Redesigning a helical minibinder against an acyl carrier protein

Target, acyl carrier protein from Actinomycetes (possibly one domain of it): MGHETDDAVVAALVEIVSCVMGIPTDKVRTDASFQNSLNIDSIGMLEVVLGIESRLQVSIPDAEIRRFADGSIEDAATWIRNELRLQGSGSREAPRSDGRGR
Starting binder, 94 residues: SPAIKEKIEKALEEPPPDASEEKAEAVAEILAESGDERYREMAAEFMKSFEEFKSLFKKRYEKRGGKVSDPEFKEGFAQLADFFYDDLINKVAN

Here is the predicted structure of the unmutated complex.
Amino acid sequence: MGHETDDAVVAALVEIVSCVMGIPTDKVRTDASFQNSLNIDSIGMLEVVLGIESRLQVSIPDAEIRRFADGSIEDAATWIRNELRLQGSGSREAPRSDGRGR
Amino acid sequence: SPAIKEKIEKALEEPPPDASEEKAEAVAEILAESGDERYREMAAEFMKSFEEFKSLFKKRYEKRGGKVSDPEFKEGFAQLADFFYDDLINKVAN
């Protein structure tokens, strides 16, 4: 069962977005577009991405950042869960989040 | 203002695509020279925001083991800078 993993990813995203927006976690809608509904601009979106990469140990390609902005926390969580699953299967190298090299 | 928006869009279209710092300075100059105090204030805010955006991109890139002298830094920054400039164009249009 992946319930705790799903909750943990969504919970982390909610905390990150709460910090970026400066609002309480219970005001962060998980089904709302980052850019179009939550009004997160390009700077805020970079802060969100940096938080994701740091807390969740994934690497988001630069090309995906605008695509993330069009989606929601739920969309981002889906991408992140898939990325973590691929790392767990040995299909991908673990991302570098602290400058450790390869 | 449609006139200011057009000048900004023209400045952003000029080659090379990886001249993001020079383009940001050109945009700020267009705003500052418009003769409108609102746009003069916006020029100062824009340069502050550009430096913040660049700083965040740099921080992220260095955390991944990169150096700002790498050609990949300029290429990646230029690709993402379009997102940043769209924010400004929307503000000027309104």
């Amino acid at each position: 069962m992946g319930h705790e993993t799903d909750d943990a990813v969504v919970a982390a995203l909610v905390e990150i977005v709460s910090c970026v927006m400066g609002i309480p976690t219970d005001k962060v809608r998980t089904d709302a577009s980052f850019q179009n509904s939550l009004n997160i601009d390009s700077i805020g979106m970079l802060e969100v991405v940096l938080g994701i990469e740091s807390r969740l140990q994934v690497s988001i390609p630069d090309a995906e950042i605008r695509r993330f902005a069009d989606g929601s926390i739920e969309d981002a969580a889906t991408w992140i869960r898939n990325e973590l699953r691929l790392q767990g299967s040995g299909s991908r190298e673990a991302p570098r989040s602290d400058g450790r090299g390869r | 203002s449609p006139a200011i928006k057009e000048k900004i869009e023209k400045a952003l279209e000029e080659p090379p695509p990886d001249a993001s710092e020079e383009k940001a300075e050109a945009v700020a100059e267009i705003l500052a020279e418009s003769g409108d105090e609102r746009y003069r204030e916006m020029a100062a805010e824009f340069m502050k925001s550009f430096e913040e955006f660049k700083s965040l991109f740099k921080k992220r890139y260095e955390k991944r083991g990169g150096k700002v002298s790498d050609p990949e830094f300029k290429e990646g920054f230029a690709q993402l800078a379009d997102f940043f400039y769209d924010d400004l164009i929307n503000k000027v249009a309104n």

Acyl carrier proteins hold growing acyl chains on a cofactor attached to a conserved serine. The site here is mostly helical. Target residues Ile43, Met45, Leu46, Val49, Leu50 and Ile65 offer greasy surface, Glu47, Glu53 and Asp62 bring negative charge, and Arg66 is positive. Loop residues such as Gln35, Asp41, Ser59 and Ile60 lie at the edges.

The binder meets this surface with its helices 3 and 4. At the start, its Phe53 and Leu56 cover Leu46, its Arg60 and Arg64 pair with acidic residues, and its Asp86 pairs with Arg66. Every structure and outcome below is a computer estimate; none has been measured in a laboratory.

1. What happens to the starting design with p.Ser49Thr + p.Phe57Asp + p.Phe83Met? On helix 3, Ser49 just reaches the target's Ile43 and Phe57 lies against Asp62; on helix 4, Phe83 covers Ser42, Met45, Arg66 and Ala69. The predicted effect is negative, so the starting design remains the baseline. Thr49 rests on Ile43, Asp57 pairs with Arg100, and Met83 touches Ser42, Ile65 and Arg66. One likely cost is placing a negative Asp57 near the target's negative Asp62.

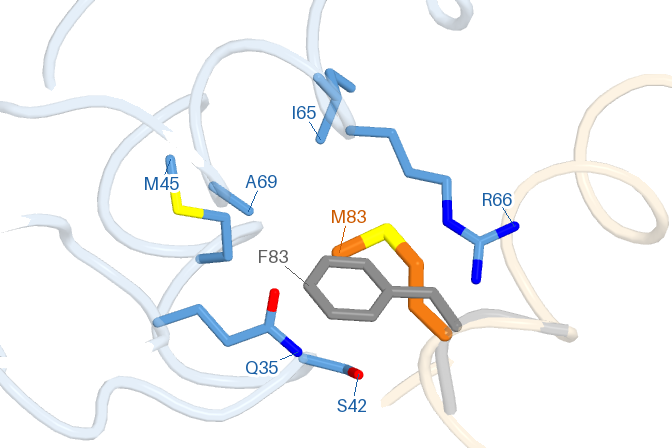
Close-up of p.Phe83Met near the target's Ser42, Met45, Ile65 and Arg66, with the old side chain gray, the new one orange and the target blue. In every panel, a dashed line is a polar contact in that particular model; the text counts only contacts that most of the models share.

2. Can helix 3 take p.Ser49Asp + p.Arg60Leu? Ser49 has only a slight contact with Ile43, while Arg60 lies along Val49, Leu50 and Glu53, forms salt bridges with Glu53 and Asp62, and hydrogen-bonds to the backbone of the target's Ile60. The predicted effect is positive, and both edits join the baseline. Asp49 now rests on Ile43, Leu60 keeps the contacts with Val49, Leu50 and Glu53, and the binder's Arg64 gains a salt bridge with Glu53. Leucine's greasy side chain probably suits Val49 and Leu50, though the two edits are not separated.

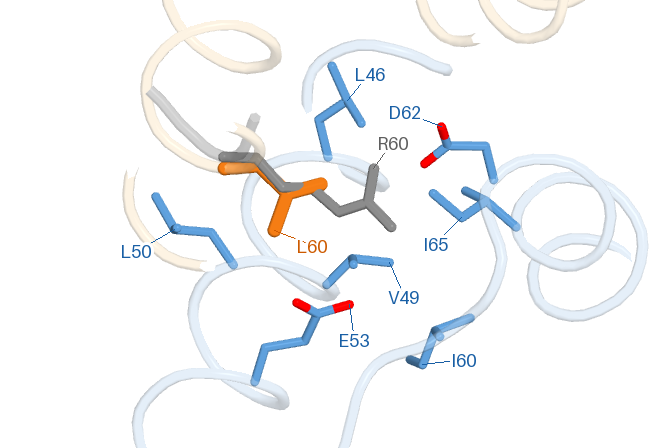
Close-up of p.Arg60Leu near the target's Val49, Leu50, Glu53 and Asp62.

3. What do p.Phe57Tyr + p.Lys63Arg + p.Gln79Val change? In the baseline, Phe57 sits on Asp62, Lys63 on Ser54, and Gln79 grazes Asp62 and Ala63. Again the predicted effect is positive, and all three edits are kept. Tyr57 stays on Asp62 and adds a hydrogen bond, Arg63 does the same at Ser54, and Val79 only brushes Ala63. The added polar contacts may account for the gain.

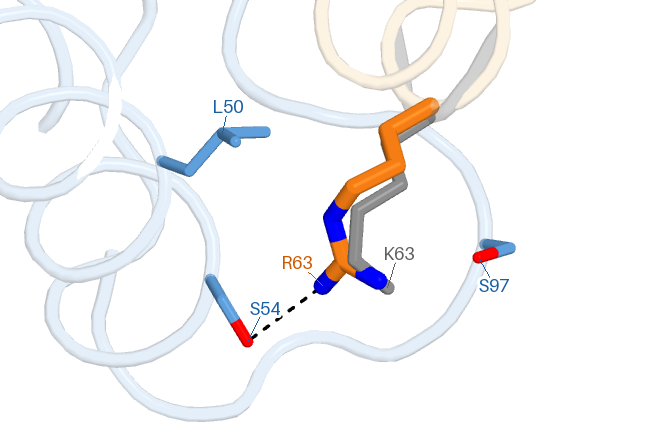
Close-up of p.Lys63Arg near the target's Leu50, Ser54 and Ser97.

4. Does p.Lys5Ala + p.Leu80Val matter, given that Lys5 on helix 1 is away from the target? Leu80, on helix 4, covers Asp62 and Ile65. The predicted effect is positive, and both edits enter the baseline. Val80 keeps only Asp62, but its neighbors gain: Val79 settles on Ala63, Phe83 reaches Gln35, and the backbone of Asp82 hydrogen-bonds to Arg66. Those gains may outweigh the smaller contact of valine itself.

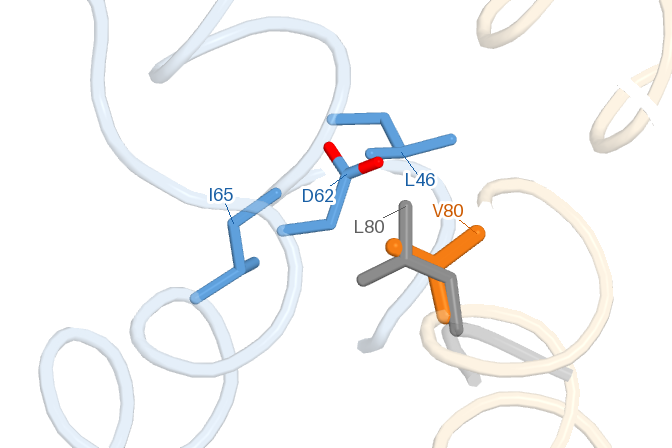
Close-up of p.Leu80Val near the target's Leu46, Asp62 and Ile65.

5. Would larger aromatic rings help in the middle of helix 3, through p.Phe53Trp + p.Leu56Tyr? Phe53 covers Ser42, Ile43 and Leu46; Leu56 covers Ile43, Leu46 and Glu47. The predicted effect is strongly negative, and the baseline stands. Both new residues keep every one of those contacts, and Tyr56 even adds a hydrogen bond to Glu47. The contacts do not explain the drop; the extra bulk may fit poorly.

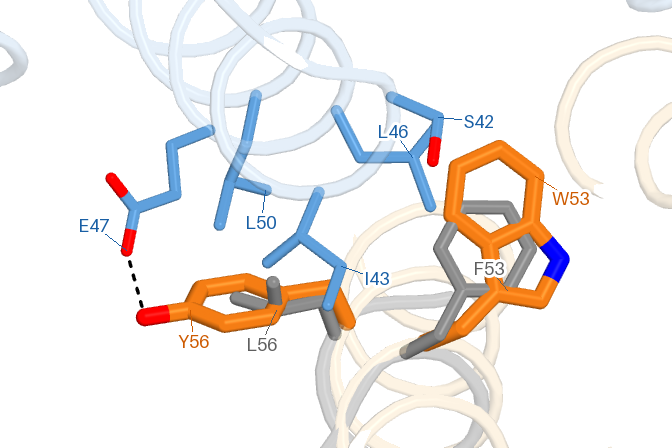
Close-up of p.Phe53Trp and p.Leu56Tyr near the target's Ser42, Ile43, Leu46 and Glu47.

6. How does the site respond to p.Phe53Met + p.Asp87Phe? Phe53 spans Ser42, Ile43 and Leu46, while Asp87 hydrogen-bonds to Ser42, side chain and backbone, despite sitting near the like-charged Asp41. The predicted effect is negative, leaving the baseline unchanged. Met53 holds only Leu46, and Phe87 lies on Gln35, Asp41 and Ser42. Phenylalanine cannot replace the hydrogen bonds of aspartate, a probable part of the loss.

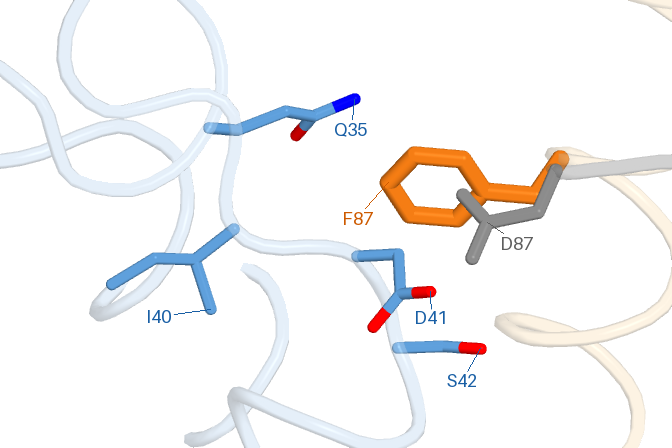
Close-up of p.Asp87Phe near the target's Gln35, Ile40, Asp41 and Ser42.

7. What if two side chains shrink, by p.Leu56Ala + p.Asp86Ser? Leu56 touches Ile43, Leu46 and Glu47, and Asp86 forms a salt bridge with Arg66. For this pair the predicted effect is negative, and neither edit is kept. Ala56 reaches only Leu46, Ser86 has a hydrogen bond to Arg66 in place of the salt bridge, and the binder's Asp49 and Glu52 both lose Ile43. Alanine is probably too small to cover what leucine covered.

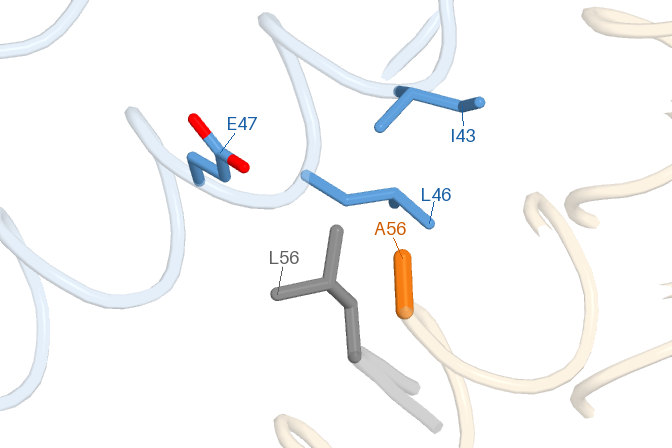
Close-up of p.Leu56Ala near the target's Ile43, Leu46 and Glu47.

8. Could a positive charge facing Glu47 pay off, in p.Asp49Trp + p.Leu56Lys? Asp49 rests on Ile43, and Leu56 on Ile43, Leu46 and Glu47. The predicted effect is negative; the baseline holds. Lys56 keeps its three contacts and gains a salt bridge with Glu47, while Trp49 barely meets Ile43. A charged side chain may suit greasy Ile43 and Leu46 less well than leucine does.

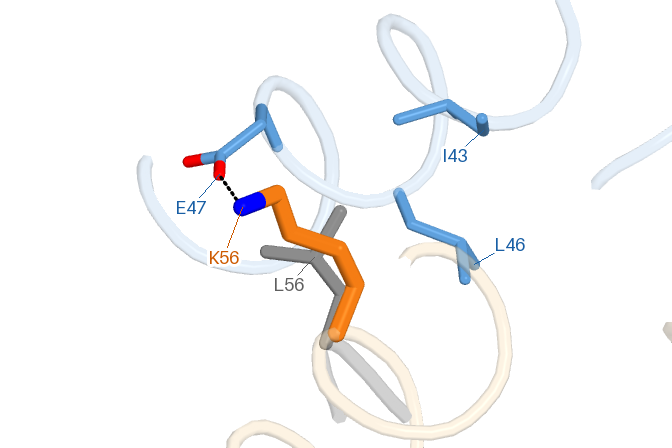
Close-up of p.Leu56Lys near the target's Ile43, Leu46 and Glu47.

9. What follows from p.Leu56Phe + p.Leu60His + p.Asp82Tyr? Leu56 covers Ile43, Leu46 and Glu47, Leu60 covers Val49, Leu50 and Glu53, and the backbone of Asp82 hydrogen-bonds to Arg66. The predicted effect is strongly negative, and all three edits are dropped. Phe56 adds Leu50 to its contacts, and His60 hydrogen-bonds to Glu53 and Asp62 and touches Ile65, but Tyr82 scarcely meets Arg66. A likely cost is that polar His60 gives up Val49 and Leu50.

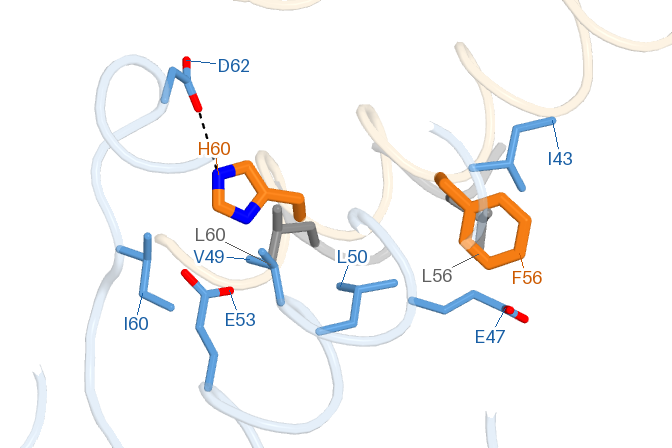
Close-up of p.Leu56Phe and p.Leu60His near the target's Ile43, Val49, Leu50, Glu53 and Asp62.

10. Can the lower part of the site accept p.Arg64Phe + p.Val79Lys? Arg64 forms salt bridges with Glu53 and Asp62 and hydrogen-bonds to the backbone of Ile60; Val79 lies on Asp62 and Ala63. The predicted effect is strongly negative, so the baseline is retained. The modelled complex is too uncertain for new contacts to be read. Still, Phe64 carries no charge to pair with those two acids, which may contribute.

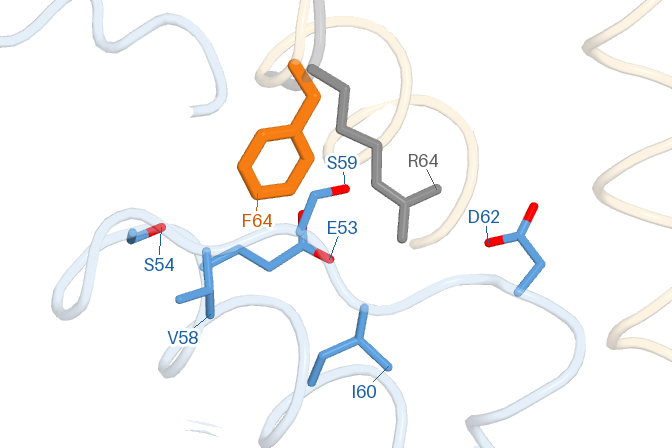
Close-up of p.Arg64Phe, laid onto the earlier design's pose, near the target's Glu53, Ile60 and Asp62.

11. And if position 64 becomes greasy in another way, with p.Glu52Tyr + p.Arg64Leu? Glu52 touches Ile43 but sits close to the like-charged Glu47, and Arg64 has the polar contacts just described. Here the predicted effect is neutral, and the baseline is not replaced. Tyr52 touches Ile43 and Glu47 and hydrogen-bonds to the latter; Leu64 moves onto Arg96. The new contacts of Tyr52 may offset the lost salt bridges.

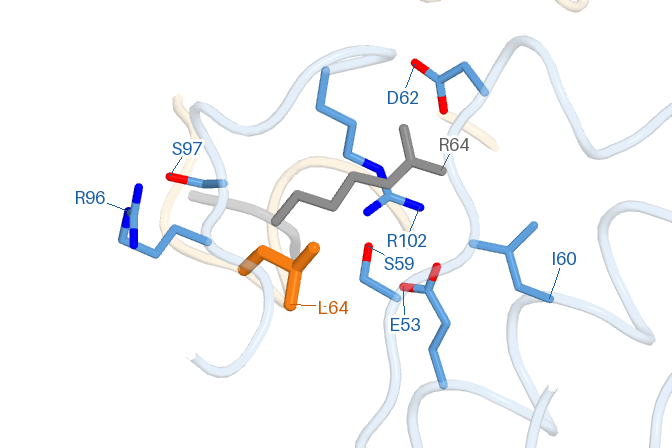
Close-up of p.Arg64Leu near the target's Glu53, Ile60, Asp62 and Arg96.

12. How do p.Glu52Met + p.Leu60Val + p.Phe84Pro fare together? Glu52 touches Ile43 near Glu47, Leu60 spans Val49, Leu50 and Glu53, and Phe84 grazes Ser42 and Ile43. The predicted effect is negative, and the baseline carries on. Met52 keeps Ile43, Val60 keeps only Leu50, and Pro84 has a faint contact with Ser42. Proline generally disrupts helices, a plausible penalty on helix 4.

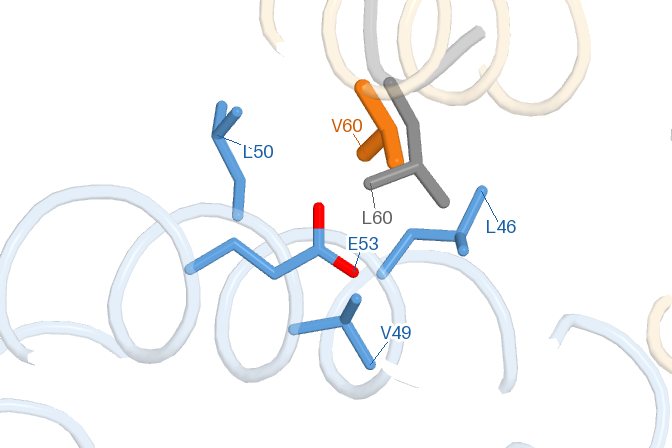
Close-up of p.Leu60Val near the target's Leu46, Val49, Leu50 and Glu53.

13. Is it enough to neutralize position 52, in p.Glu52Gln + p.Phe84Thr? Glu52 rests on Ile43 beside like-charged Glu47, and Phe84 skims Ser42 and Ile43. The predicted effect is negative, and both edits are set aside. Gln52 still rests on Ile43, Thr84 only skims Ser42, and Phe83 loses Gln35, although Asp82 gains a salt bridge with Arg66. Threonine's smaller, more polar side chain may be a weaker partner for this greasy edge.

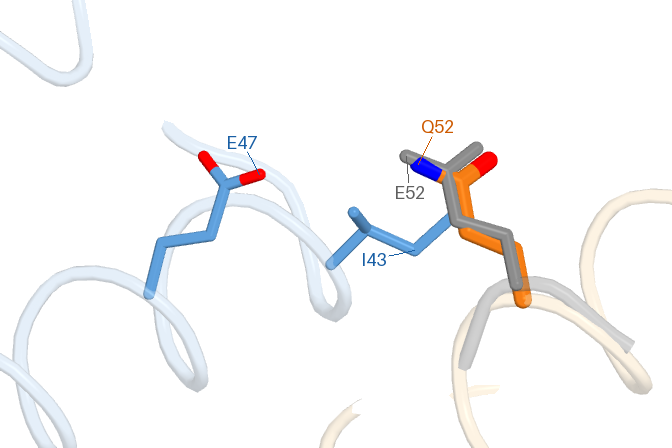
Close-up of p.Glu52Gln near the target's Ile43 and Glu47.

14. What becomes of p.Phe53Ala + p.Phe83Tyr? Phe53 covers Ser42, Ile43 and Leu46, and Phe83 covers Gln35, Ser42, Met45, Arg66 and Ala69. The predicted effect is neutral, and the baseline stays. Ala53 hardly reaches Ile43 and Leu46, while Tyr83 holds Ser42, Met45, Ile65 and Arg66. Tyrosine keeps an aromatic ring at 83, which may help, but the contacts do not really explain how the loss at 53 is absorbed.

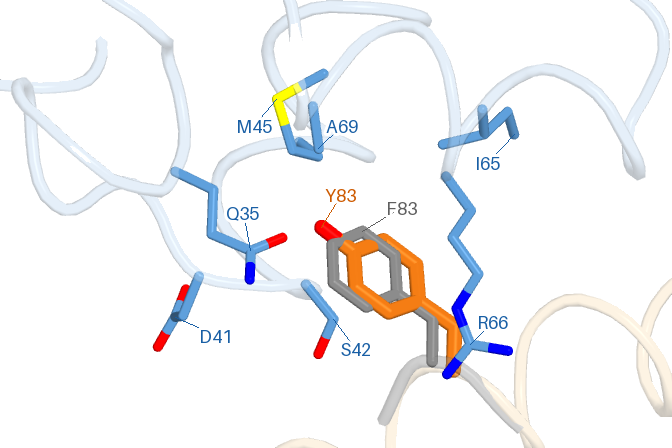
Close-up of p.Phe83Tyr near the target's Ser42, Met45, Ile65 and Arg66.

15. Do two modest edits, p.Val79Ala + p.Asp86Glu, leave the interface intact? Val79 lies on Asp62 and Ala63, and Asp86 pairs with Arg66. The predicted effect is negative, and the baseline persists. Ala79 has no steady contact, whereas Glu86 preserves the salt bridge; nearby, the backbone bond from Asp82 to Arg66 disappears. Alanine is probably too short to replace valine here.

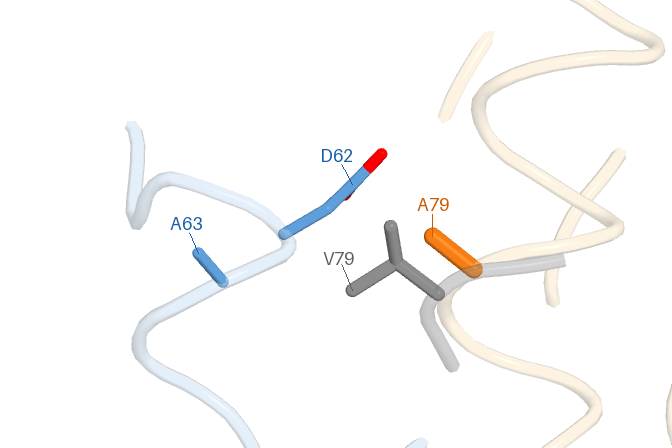
Close-up of p.Val79Ala near the target's Asp62 and Ala63.

16. What do two arginines do, as p.Phe53Arg + p.Asp87Arg? Phe53 covers Ser42, Ile43 and Leu46, and Asp87 hydrogen-bonds to Ser42 near Asp41. The predicted effect is strongly negative, and the edits go no further. Arg53 keeps the same three neighbors, while Arg87 touches only Gln35. A charged group against Ile43 and Leu46 is a likely burden, along with the lost bonds to Ser42.

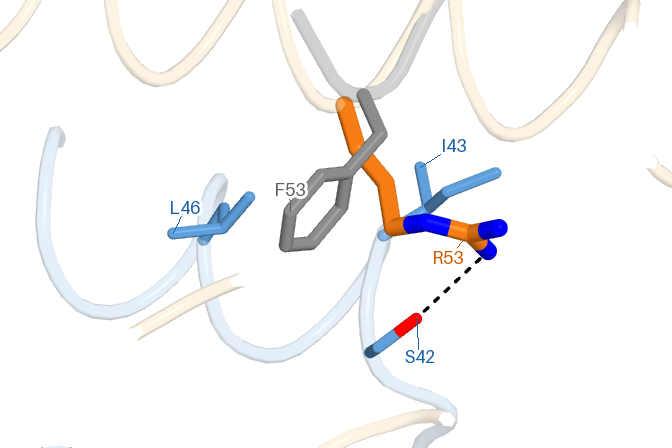
Close-up of p.Phe53Arg near the target's Ser42, Ile43 and Leu46.

17. Does a salt bridge serve better than a hydrogen bond at Asp62, in p.Phe53Met + p.Tyr57Lys? Phe53 has its usual three contacts, and Tyr57 both touches Asp62 and hydrogen-bonds to it. The predicted effect is strongly negative, and the baseline is unmoved. Lys57 does form the salt bridge, but Met53 keeps only Leu46, and Leu56 loses Ile43. The new charge pair apparently does not make up for the lost greasy contact.

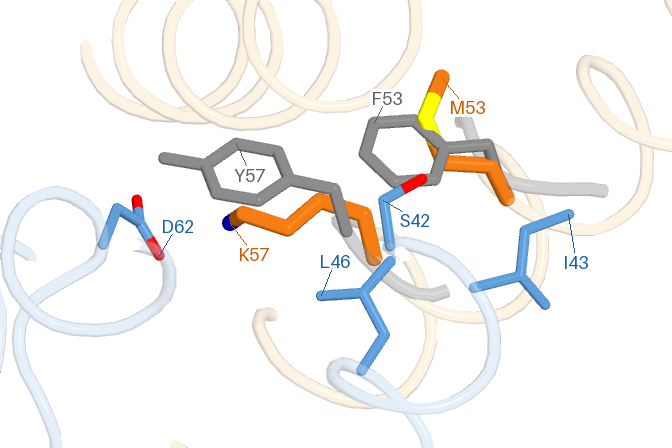
Close-up of p.Phe53Met and p.Tyr57Lys near the target's Ser42, Ile43, Leu46 and Asp62.

18. Finally, what of p.Tyr85Phe + p.Leu88Val, on helix 4 but without steady target contact? The predicted effect is neutral, and the baseline is kept. Neither new residue meets the target, which probably explains why so little changes.

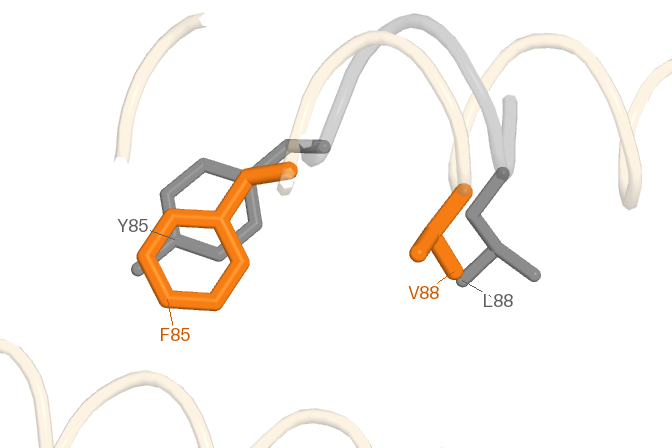
Close-up of p.Tyr85Phe and p.Leu88Val, with no target residue close enough to be drawn.

The best design overall is therefore the baseline set in round 4, carrying p.Lys5Ala + p.Ser49Asp + p.Phe57Tyr + p.Arg60Leu + p.Lys63Arg + p.Gln79Val + p.Leu80Val. Compared with the start, the predicted effect is strongly positive.

Final binder: SPAIAEKIEKALEEPPPDASEEKAEAVAEILAESGDERYREMAAEFMKDFEEFKSLYKKLYERRGGKVSDPEFKEGFAVVADFFYDDLINKVAN

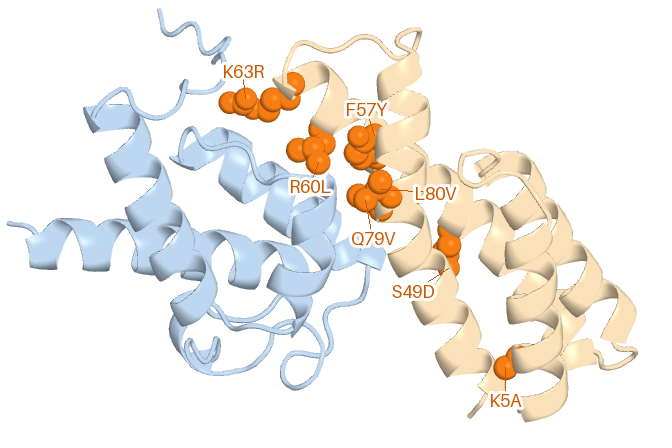
The whole final complex, with the target pale blue, the binder pale orange and the side chains that differ from the start as orange spheres.

What does this target want from a binder? The predictions favor a greasy center on helix 3: leucine at 56 and 60, against Ile43, Leu46, Val49 and Leu50. Every replacement tried for these leucines came in a losing set. Phenylalanine at 53 looks useful too, but alanine there, paired with p.Phe83Tyr, came out even, so its importance is uncertain. At 83 an aromatic ring is favored, with tyrosine a possible stand-in.

Around that center, polar groups should match their partners: tyrosine at 57 for Asp62, arginine at 63 for Ser54, and aspartate at 86 and 87 for Arg66 and Ser42. Arginine at 64 suits Glu53 and Asp62, though leucine held even alongside p.Glu52Tyr. Valine is favored at 79 and 80.

The predictions advise against charge at 53 or 56, even where it finds a partner, against alanine at 56 or 79, and against proline at 84. Since every round combined edits, these remain leanings for each position, not proofs.